The target is a putative ParA protein from Alphaproteobacteria, or possibly one domain of it.

Target sequence: MASVLVVATSKGGTGKTTIAASLAAYWRSDGKRVAMLDTDPNQAATRWFRKGSSYDNVEAQATSDEHAIIGAVQDLSERADIVIVDTAGFGNQSMIYAVGIADLVLIPVMADEASLFEASKMKKVIQSASALTRREIAFRTVLNRVKRATVVRHTERQLEALGLNPVDARIGDRAVFQEASYHGSSPQELAPKATASMEIRRLARELEPALLKT

Starting nanobody, numbered sequentially along the chain: QVQLQESGGGLVQPGGSLRLSCAASGFTISSRTMGWFRQAPGKEREFVAASYSIDGSTNYADSVKGRFTISTDNAKNTVYLQMNSLNSGDTAVYYCAASPVNIIGRPTERSFRYWGQGTQVTVSS

Predicted structure:
């Protein structure tokens, strides 16, 4: 049975985040079978995945229908080690269902007040889903698109004080993420020793204890 | 039982056209990635075209892009391959295939669980 990672993002448009796509490509390069649940109604990002080889044979479903999410994740889990759910197009009910079946919820956070507020709202959604399912649903936050180390440390302390479980990894605002998108590739494939690739690997390694434990 | 049955193959002159059909039973094509593959004598089976139900898009091998068109008729549960401007390099047995779930990346032979028996297309001057 696959482990389920829910990437809880507020960004719309494609239904895929740079983080979700980069983690999928990393775990695939690490020999894991990865599948994705995508809710982007325009589906433009799925065409990006077809430009290169980083996402070959990745199984997926697309739905924002709350009645279909659990079945979709079950179907994807049959042949995967990890199912990544990108929630960019989810309504409130769909989010509760996705969180309710998650082994881990990952919340990308930028270093600004609005992003901290949205992460706190997601914590409440996770708490509601935990109460409904009568289990503790693990979650972590990750700083995304960071530029300066001093702002990062301040924001990490704020995340800790708010009980938002930050990881040590940070995802910088790096040109290689945009370049990988243009080529249907990943930071690891384009520049395996670059900082961006090390950031994704470090993030993936921090998430694995919650995703791959029995 | 899941079955895929190809039809529409035959002999055609260079520059000609042919339309292949693949009737599916035991599942709904609107929930799958559907594909066409081909195998020429003495060669490995190669990807030709895919239709992705997840977003309605298509993908083609470079050798057929602009000449072949994959399409679906959900009401008839049937997948088509319209082949135009045929040349001798297109001579092969053509196979219809279905994935167990949708695919978002490039599909390979391993992406597909269900296969038809194939239909012969021969381009002969």
């Amino acid at each position: 049975m696959a482990s389920v990672l829910v990437v809880a993002t507020s960004k719309g448009g494609t239904g895929k985040t740079t983080i979700a796509a980069s983690l999928a490509a990393y775990w695939r390069s690490d020999g894991k079978r990865v599948a994705m649940l995508d809710t982007d109604p325009n589906q433009a990002a799925t065409r990006w995945f077809r430009k290169g080889s980083s996402y070959d044979n990745v199984e997926a479903q697309a739905t924002s229908d709350e009645h279909a999410i659990i079945g979709a994740v079950q179907d994807l889990s049959e042949r995967a080690d990890i199912v990544i759910v990108d929630t960019a197009g989810f309504g409130n009910q769909s989010m509760i269902y996705a969180v309710g079946i998650a082994d881990l919820v990952l919340i990308p956070v930028m270093a600004d007040e609005a992003s901290l507020f949205e992460a706190s709202k997601m914590k409440k959604v996770i708490q509601s889903a935990s109460a409904l399912t009568r289990r503790e649903i693990a979650f972590r936050t990750v700083l995304n698109r960071v530029k300066r180390a001093t702002v990062v440390r301040h924001t990490e302390r704020q995340l800790e004080a708010l009980g938002l479980n930050p990881v040590d990894a940070r995802i910088g605002d790096r040109a290689v993420f945009q370049e990988a998108s243009y080529h249907g590739s990943s930071p690891q494939e384009l520049a395996p020793k670059a900082t961006a690739s090390m950031e994704i690997r470090r993030l993936a390694r921090e998430l694995e204890p919650a995703l791959l434990k029995t | 039982q899941v079955q895929l049955q190809e039809s529409g193959g035959g002999l055609v002159q260079p520059g000609g056209s042919l339309r292949l059909s693949c009737a599916a039973s035991g599942f709904t094509i609107s929930s799958r990635t559907m594909g066409w593959f081909r195998q020429a004598p003495g060669k490995e089976r190669e990807f030709v075209a895919a239709s992705y139900s997840i977003d309605g898009s298509t993908n083609y091998a470079d050798s057929v892009k602009g000449r072949f068109t994959i399409s679906t008729d959900n009401a008839k549960n049937t997948v088509y391959l319209q082949m135009n401007s045929l040349n001798s390099g297109d001579t092969a047995v053509y196979y219809c295939a279905a994935s167990p779930v949708n695919i978002i990346g490039r599909p390979t032979e391993r992406s597909f669980r269900y296969w038809g028996q194939g239909t012969q297309v021969t381009v002969s001057s």

Every structure here is computed, and every effect comes from a model's rating of the predicted interface rather than from a measurement.

The first mutant changes the nanobody's Asp55 to Asn in CDR2 and Ile103 to Ser in CDR3. Its affinity for the target is estimated to be lower than that of the parent, the best design so far, which for now is the starting sequence. The mutations remove a negative charge and a hydrophobic side chain. Neither design settles into a reliable position on the target, so no contact can explain the drop, and both mutations are discarded.

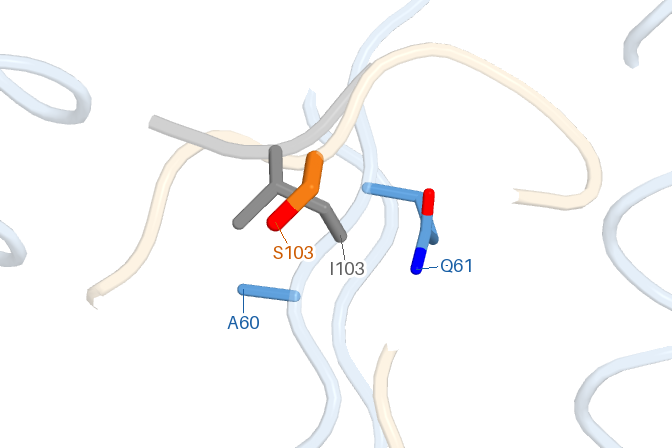
Ile103 to Ser near the target's Ala60 and Gln61, with the parent laid onto the mutant's pose, the old side chain gray, the new one orange and target residues blue. In every panel, a dashed line is a polar contact in that particular model; some don't hold up in repeat predictions, and the text doesn't count them.

Next comes Tyr52 to Lys, in CDR2. With this mutation, predicted binding appears diminished. An aromatic ring gives way to a flexible, positively charged chain, but the placement of the nanobody is too uncertain to say which change matters. Tyr52 stays.

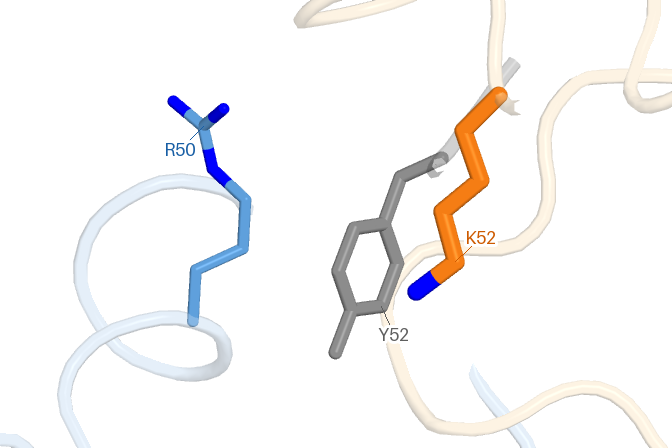
Tyr52 to Lys, with the target's Arg50.

Modelled binding after Ile104 to Phe, in CDR3, is tentatively reduced. Both residues are hydrophobic, so size or shape may count here, although no dependable complex is available to check that. The parent keeps its isoleucine.

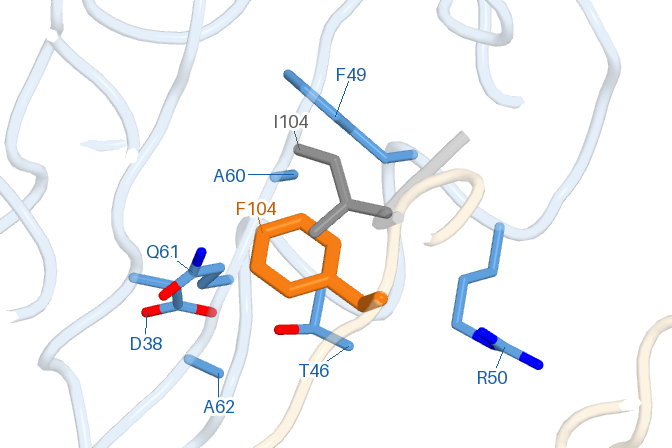
Ile104 to Phe among target residues including Thr46, Phe49, Arg50 and Ala60.

The mutant combining Asp55 to Glu with Gly105 to Tyr has a lower estimated affinity than the parent. One mutation lengthens an acidic side chain, and the other puts a large ring at a flexible point in CDR3. The binding mode remains unresolved, and neither is kept.

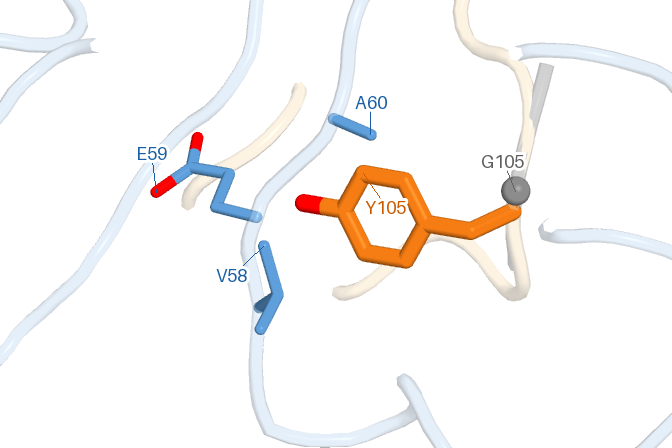
Gly105 to Tyr beside the target's Val58, Glu59 and Ala60, with the parent laid onto the mutant's pose.

With Ile54 to His and Asp55 to Tyr, predicted binding appears weaker. These neighboring CDR2 positions both acquire rings, at the expense of an aliphatic side chain and a charge. There are again no trustworthy contacts to compare, and the parent stands.

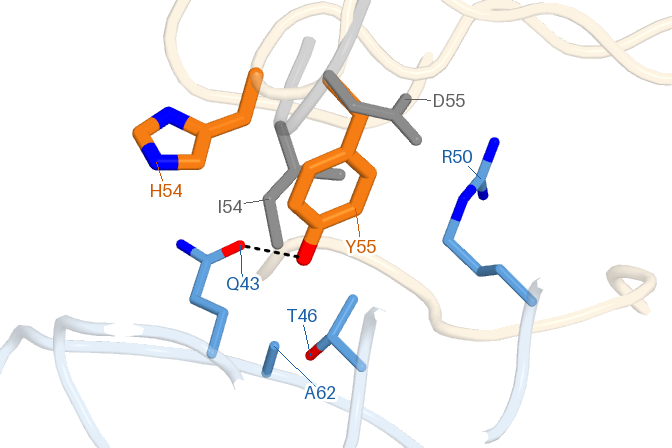
Ile54 to His and Asp55 to Tyr near the target's Gln43, Thr46, Arg50 and Ala62, with the parent laid onto the mutant's pose.

After Ile103 to Pro, computed binding is tentatively reduced. Proline restricts the backbone and has no amide hydrogen to donate, either of which could hinder CDR3. That remains a guess while the docking is uncertain. Ile103 is retained.

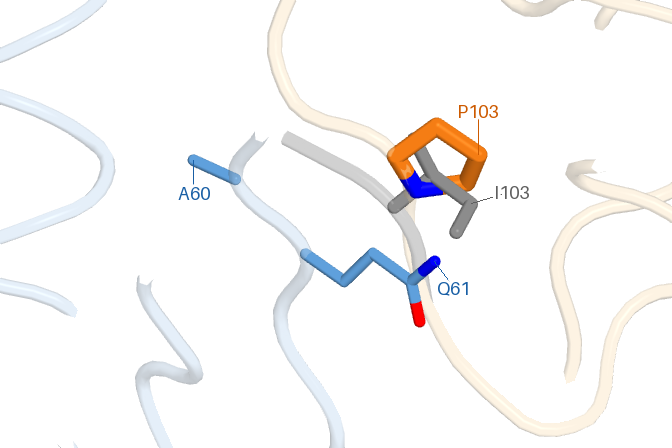
Ile103 to Pro, shown with the target's Ala60 and Gln61 and the parent laid onto the mutant's pose.

Pairing Asp55 to Gln with Ser111 to His gives an estimated affinity below the parent's. CDR2 loses a charge while CDR3 gains bulk, and the nanobody still finds no convincing site. The pair is dropped without showing which mutation is responsible.

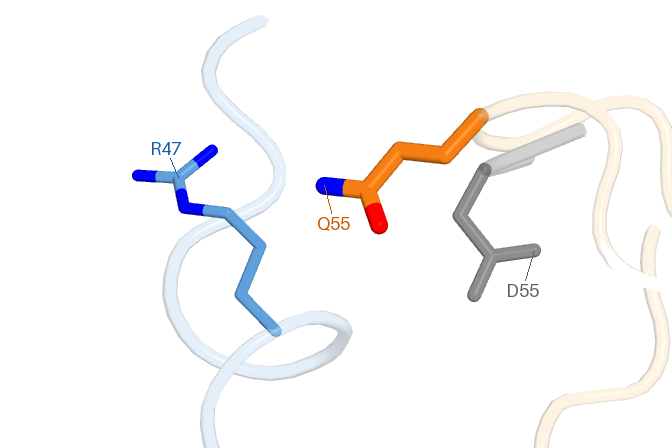
Asp55 to Gln near the target's Arg47, with the parent laid onto the mutant's pose.

In the presence of Val101 to Ile and Gly105 to Tyr, modelled binding appears diminished. Both enlarge CDR3 side chains, and neither is carried forward. Tyr105 has now appeared in two losing mutants, but each had a second mutation and an ill-defined complex, so the tyrosine cannot be singled out.

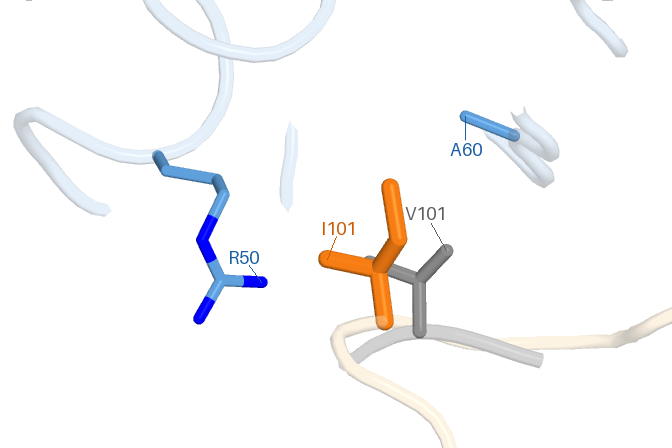
Val101 to Ile with the target's Arg50 and Ala60, the parent laid onto the mutant's pose.

Predicted binding after Ser111 to Thr is tentatively lower. The mutation keeps the hydroxyl and adds only a methyl group to this CDR3 residue. The structures are too uncertain to explain the result, and Ser111 stays.

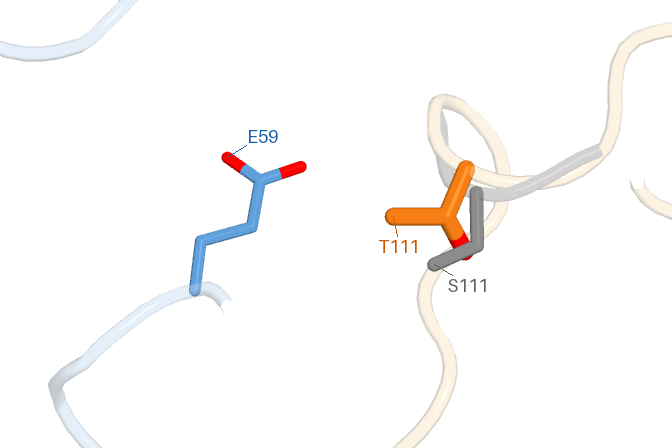
Ser111 to Thr near the target's Glu59, with the parent laid onto the mutant's pose.

The mutant carrying Asn102 to His and Gly105 to Val, both in CDR3, has a higher estimated affinity than the parent. A well-defined complex now emerges. His102 rests against the target's Ala62, and the two form a hydrogen bond between their backbones, while Val105 sits against the target's Ala60.

Both alanines belong to a target strand, and their small side chains plausibly let a loop come close enough to pair with its backbone. Valine suits that arrangement: it offers a compact nonpolar surface and favors an extended chain, whereas glycine leaves a loop floppy. The hydrogen bond does not itself need a histidine side chain, and the gain cannot be divided between the two mutations. Both are kept, and this mutant becomes the parent.

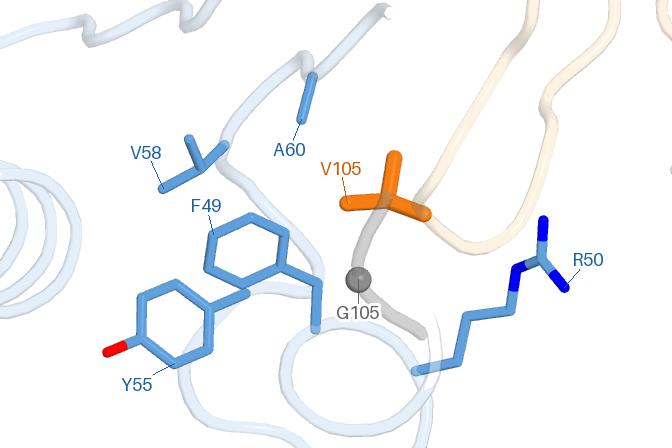
Gly105 to Val among the target's Phe49, Arg50, Tyr55, Val58 and Ala60.

With Tyr52 to Phe, predicted binding appears enhanced. The ring lies against Arg50, on a target helix, both before and after the mutation, so the contacts alone do not explain the gain. Aromatic rings are good partners for arginine, and the tyrosine hydroxyl may have been shielded from water with little in return. The earlier loss with Lys52 fits a preference for a ring over a positive charge here, though that parent had no settled position. Phe52 is carried forward.

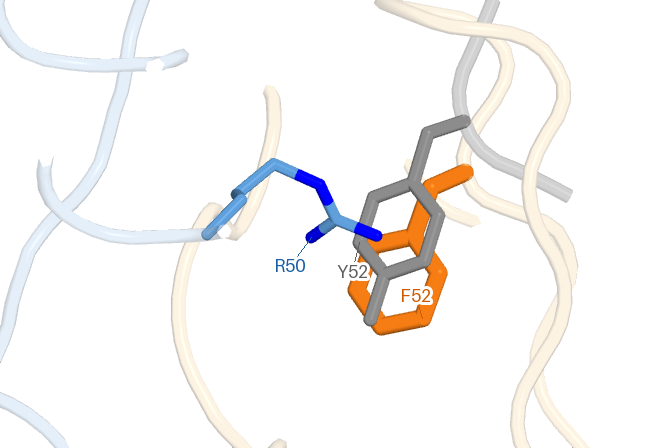
Tyr52 to Phe beside the target's Arg50.

Modelled binding after Ile54 to Thr and Ser57 to Asp is sharply reduced. In the parent, Ile54 leans on the target's Gln43 and Thr46, and Ser57 makes a hydrogen bond to the target's Arg50. The mutant can no longer be placed with any certainty.

Threonine offers less nonpolar surface than isoleucine. Aspartate might look like a natural partner for Arg50, but the nanobody's Asp55 already pairs with that arginine, and a second acid could crowd it or repel its neighbor. Either mutation could be the cause, and both are rejected.

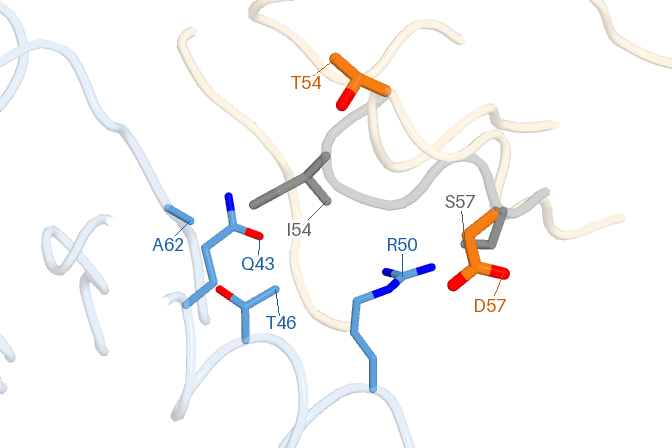
Ile54 to Thr and Ser57 to Asp near the target's Gln43, Thr46, Arg50 and Ala62, with the mutant laid onto the parent's pose.

The Pro100 to Leu mutant's affinity is estimated to be higher than the parent's. Proline, near the start of CDR3, makes no consistent contact with the target, while leucine reaches Asp75 on a target helix. A leucine cannot pair with that charge, but it can lie along the carbon portion of the side chain. The added surface probably helps, and releasing proline's hold on the backbone may also let the loop fit better. Leu100 joins the parent.

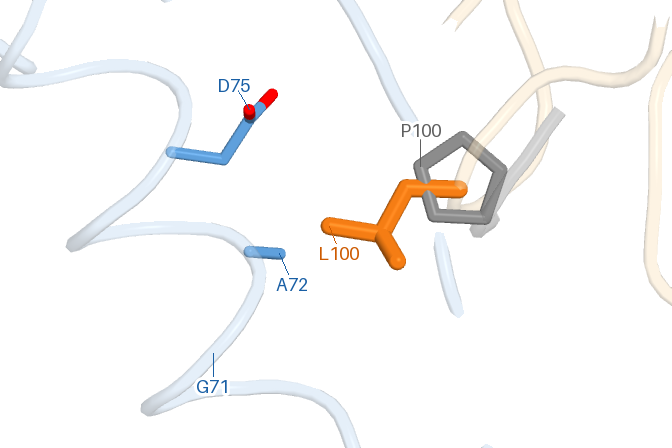
Pro100 to Leu alongside the target's Gly71, Ala72 and Asp75.

In the presence of Arg113 to Lys, computed binding appears unaffected. At this position near the end of CDR3, either residue touches the target's Asp75 and forms a salt bridge with it, and either sits close to the like charge of the target's Arg79. A positive charge on a long side chain seems to serve equally well in both forms. With nothing gained, Arg113 stays.

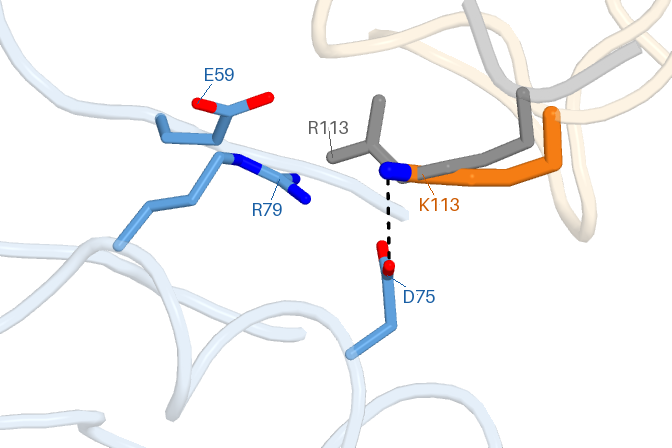
Arg113 to Lys with the target's Glu59, Asp75 and Arg79.

Predicted binding after Thr108 to Val is tentatively unchanged. The swap replaces a hydroxyl with a methyl group while preserving the shape. Neither residue engages the target in a lasting way, which probably explains why polarity matters so little at this CDR3 position. The parent keeps Thr108.

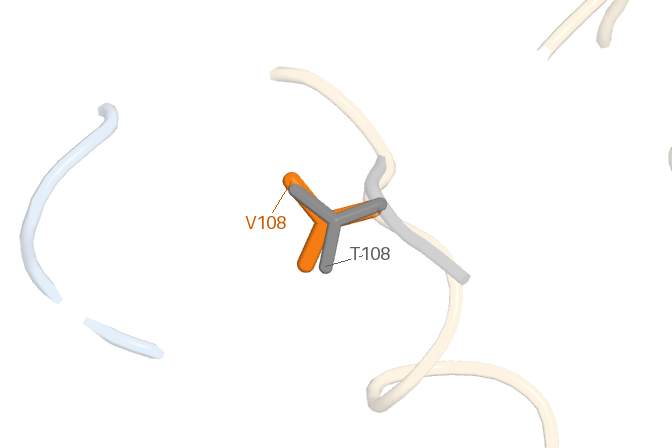
Thr108 to Val, with no target residue near enough to show.

The Ser99 to Ala mutant has an estimated affinity close to the parent's. Although it is next to Leu100, this position stays out of steady contact with the target as either serine or alanine. Its hydroxyl seems dispensable, but removing it brings no benefit, so Ser99 remains.

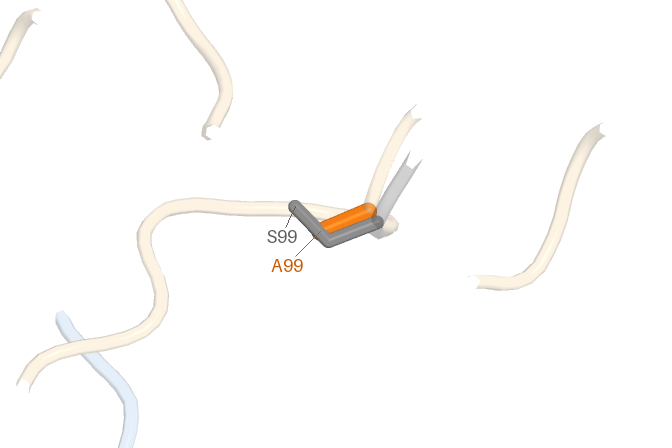
Ser99 to Ala, with no target residue within drawing range.

With Asp55 to Gln and His102 to Ile, modelled binding appears greatly diminished. The parent's Asp55 lies against the target's Arg50 and forms a salt bridge with it, whereas neutral Gln55 holds no consistent contact. Ile102 keeps the backbone hydrogen bond to the target's Ala62 but now rests on Thr63 instead.

The nanobody also shifts. Its Leu100 reaches the target's Gly71, and its Ile103 gains both contact and a backbone hydrogen bond with Ala62. Meanwhile CDR2 lets go: Phe52 and Ser57 lose the target's Arg50, and Ile54 loses Gln43. The new CDR3 contacts apparently cannot make up for this. Losing the salt bridge is a plausible trigger, but Ile102 could also move the loop, and Asp55 has never been mutated alone. Neither mutation is kept.

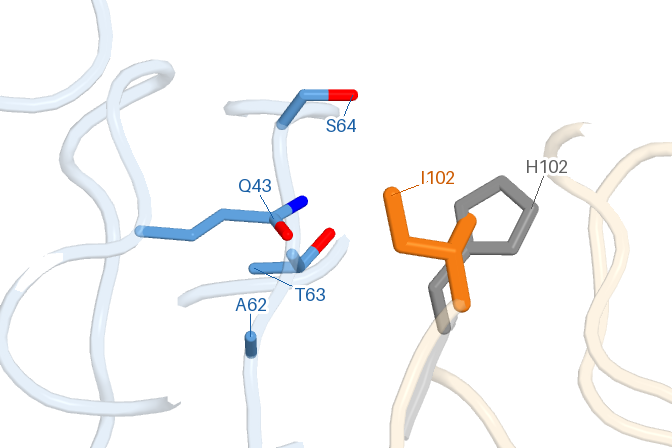
His102 to Ile near the target's Gln43, Ala62, Thr63 and Ser64, with the parent laid onto the mutant's pose.

Predicted binding after Val101 to Gly falls steeply. Valine nestles between the target's strand and a helix, touching Gln61, Ala62, Thr63 and Ala72. Glycine has no side chain to fill that space and offers only a backbone hydrogen bond to Gln61.

Other contacts rearrange as well. The nanobody's Ile103 meets Gln61, and Arg110 and Ser111 gain hydrogen bonds involving backbone atoms with the target's Arg79 and Gln61, respectively. Asp55 no longer fits closely against the target's Arg50, and Arg113 eases away from both Asp75 and Arg79. Because this is a single mutation, it is good evidence that Val101 anchors the loop, probably both by filling the hollow and by limiting flexibility. The valine stays.

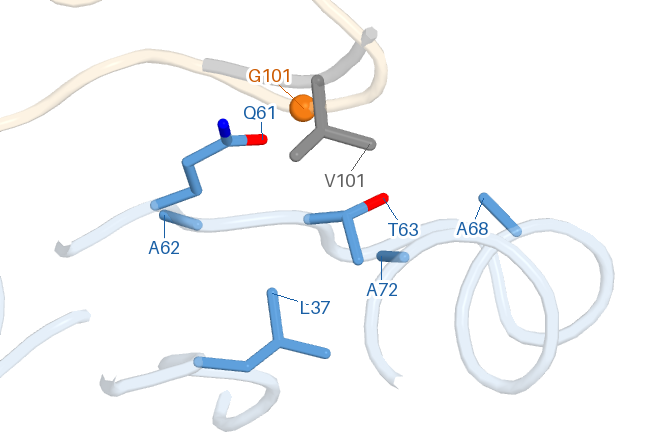
Val101 to Gly among the target's Leu37, Gln61, Ala62, Thr63, Ala68 and Ala72.

The best design overall carries Tyr52 to Phe, Pro100 to Leu, Asn102 to His and Gly105 to Val. It is predicted to bind far better than the starting nanobody, with a confidently modelled interface.

Final sequence: QVQLQESGGGLVQPGGSLRLSCAASGFTISSRTMGWFRQAPGKEREFVAASFSIDGSTNYADSVKGRFTISTDNAKNTVYLQMNSLNSGDTAVYYCAASLVHIIVRPTERSFRYWGQGTQVTVSS

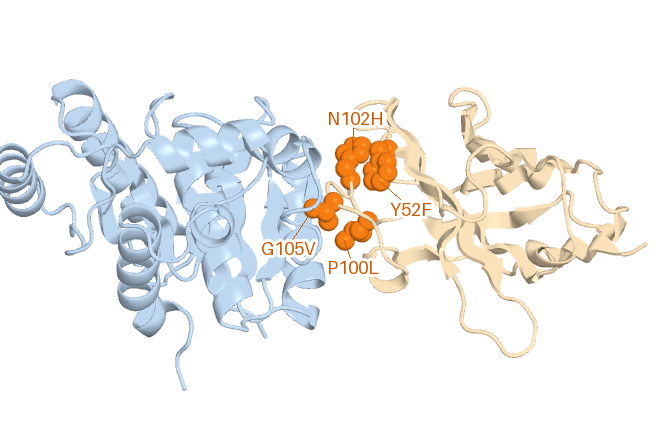
The whole final complex, with the target pale blue, the nanobody pale orange and the side chains that differ from the start as orange spheres.

For this target, the predictions favor a CDR3 that runs along the strand at Ala60 to Ala62, pairing with its backbone through the nanobody's His102 and Ile104, with aliphatic side chains filling the space around it. Val101 occupies the hollow toward the target's Ala72, and Leu100 reaches Asp75. Ile104 lies between the strand and the helix bearing Thr46, Phe49 and Arg50. Val105 covers the target's Phe49, Tyr55, Asp56 and Ala60, while Arg106 adds contact and a hydrogen bond with Asp56.

In CDR2, the favored arrangement surrounds the target's Arg50 with a plain aromatic ring at 52, an aspartate at 55 and a small hydrogen-bonding serine at 57, while Ile54 rests on Gln43 and Thr46. The evidence for 54, 55 and 57 rests on contacts and paired mutations, so their separate contributions are uncertain. At nanobody position 113, arginine and lysine pair equally well with the target's Asp75, although both 113 and Arg110 sit near the like charge of Arg79. Positions 99 and 108 tolerate the conservative swaps tried.

The clearest things to avoid are stripping the side chain from position 101 and making changes that loosen CDR2 from Arg50, even when new contacts appear elsewhere. Lys52, Pro103, Phe104 and Thr111 are also disfavored, though only in a starting design whose position on the target was unresolved.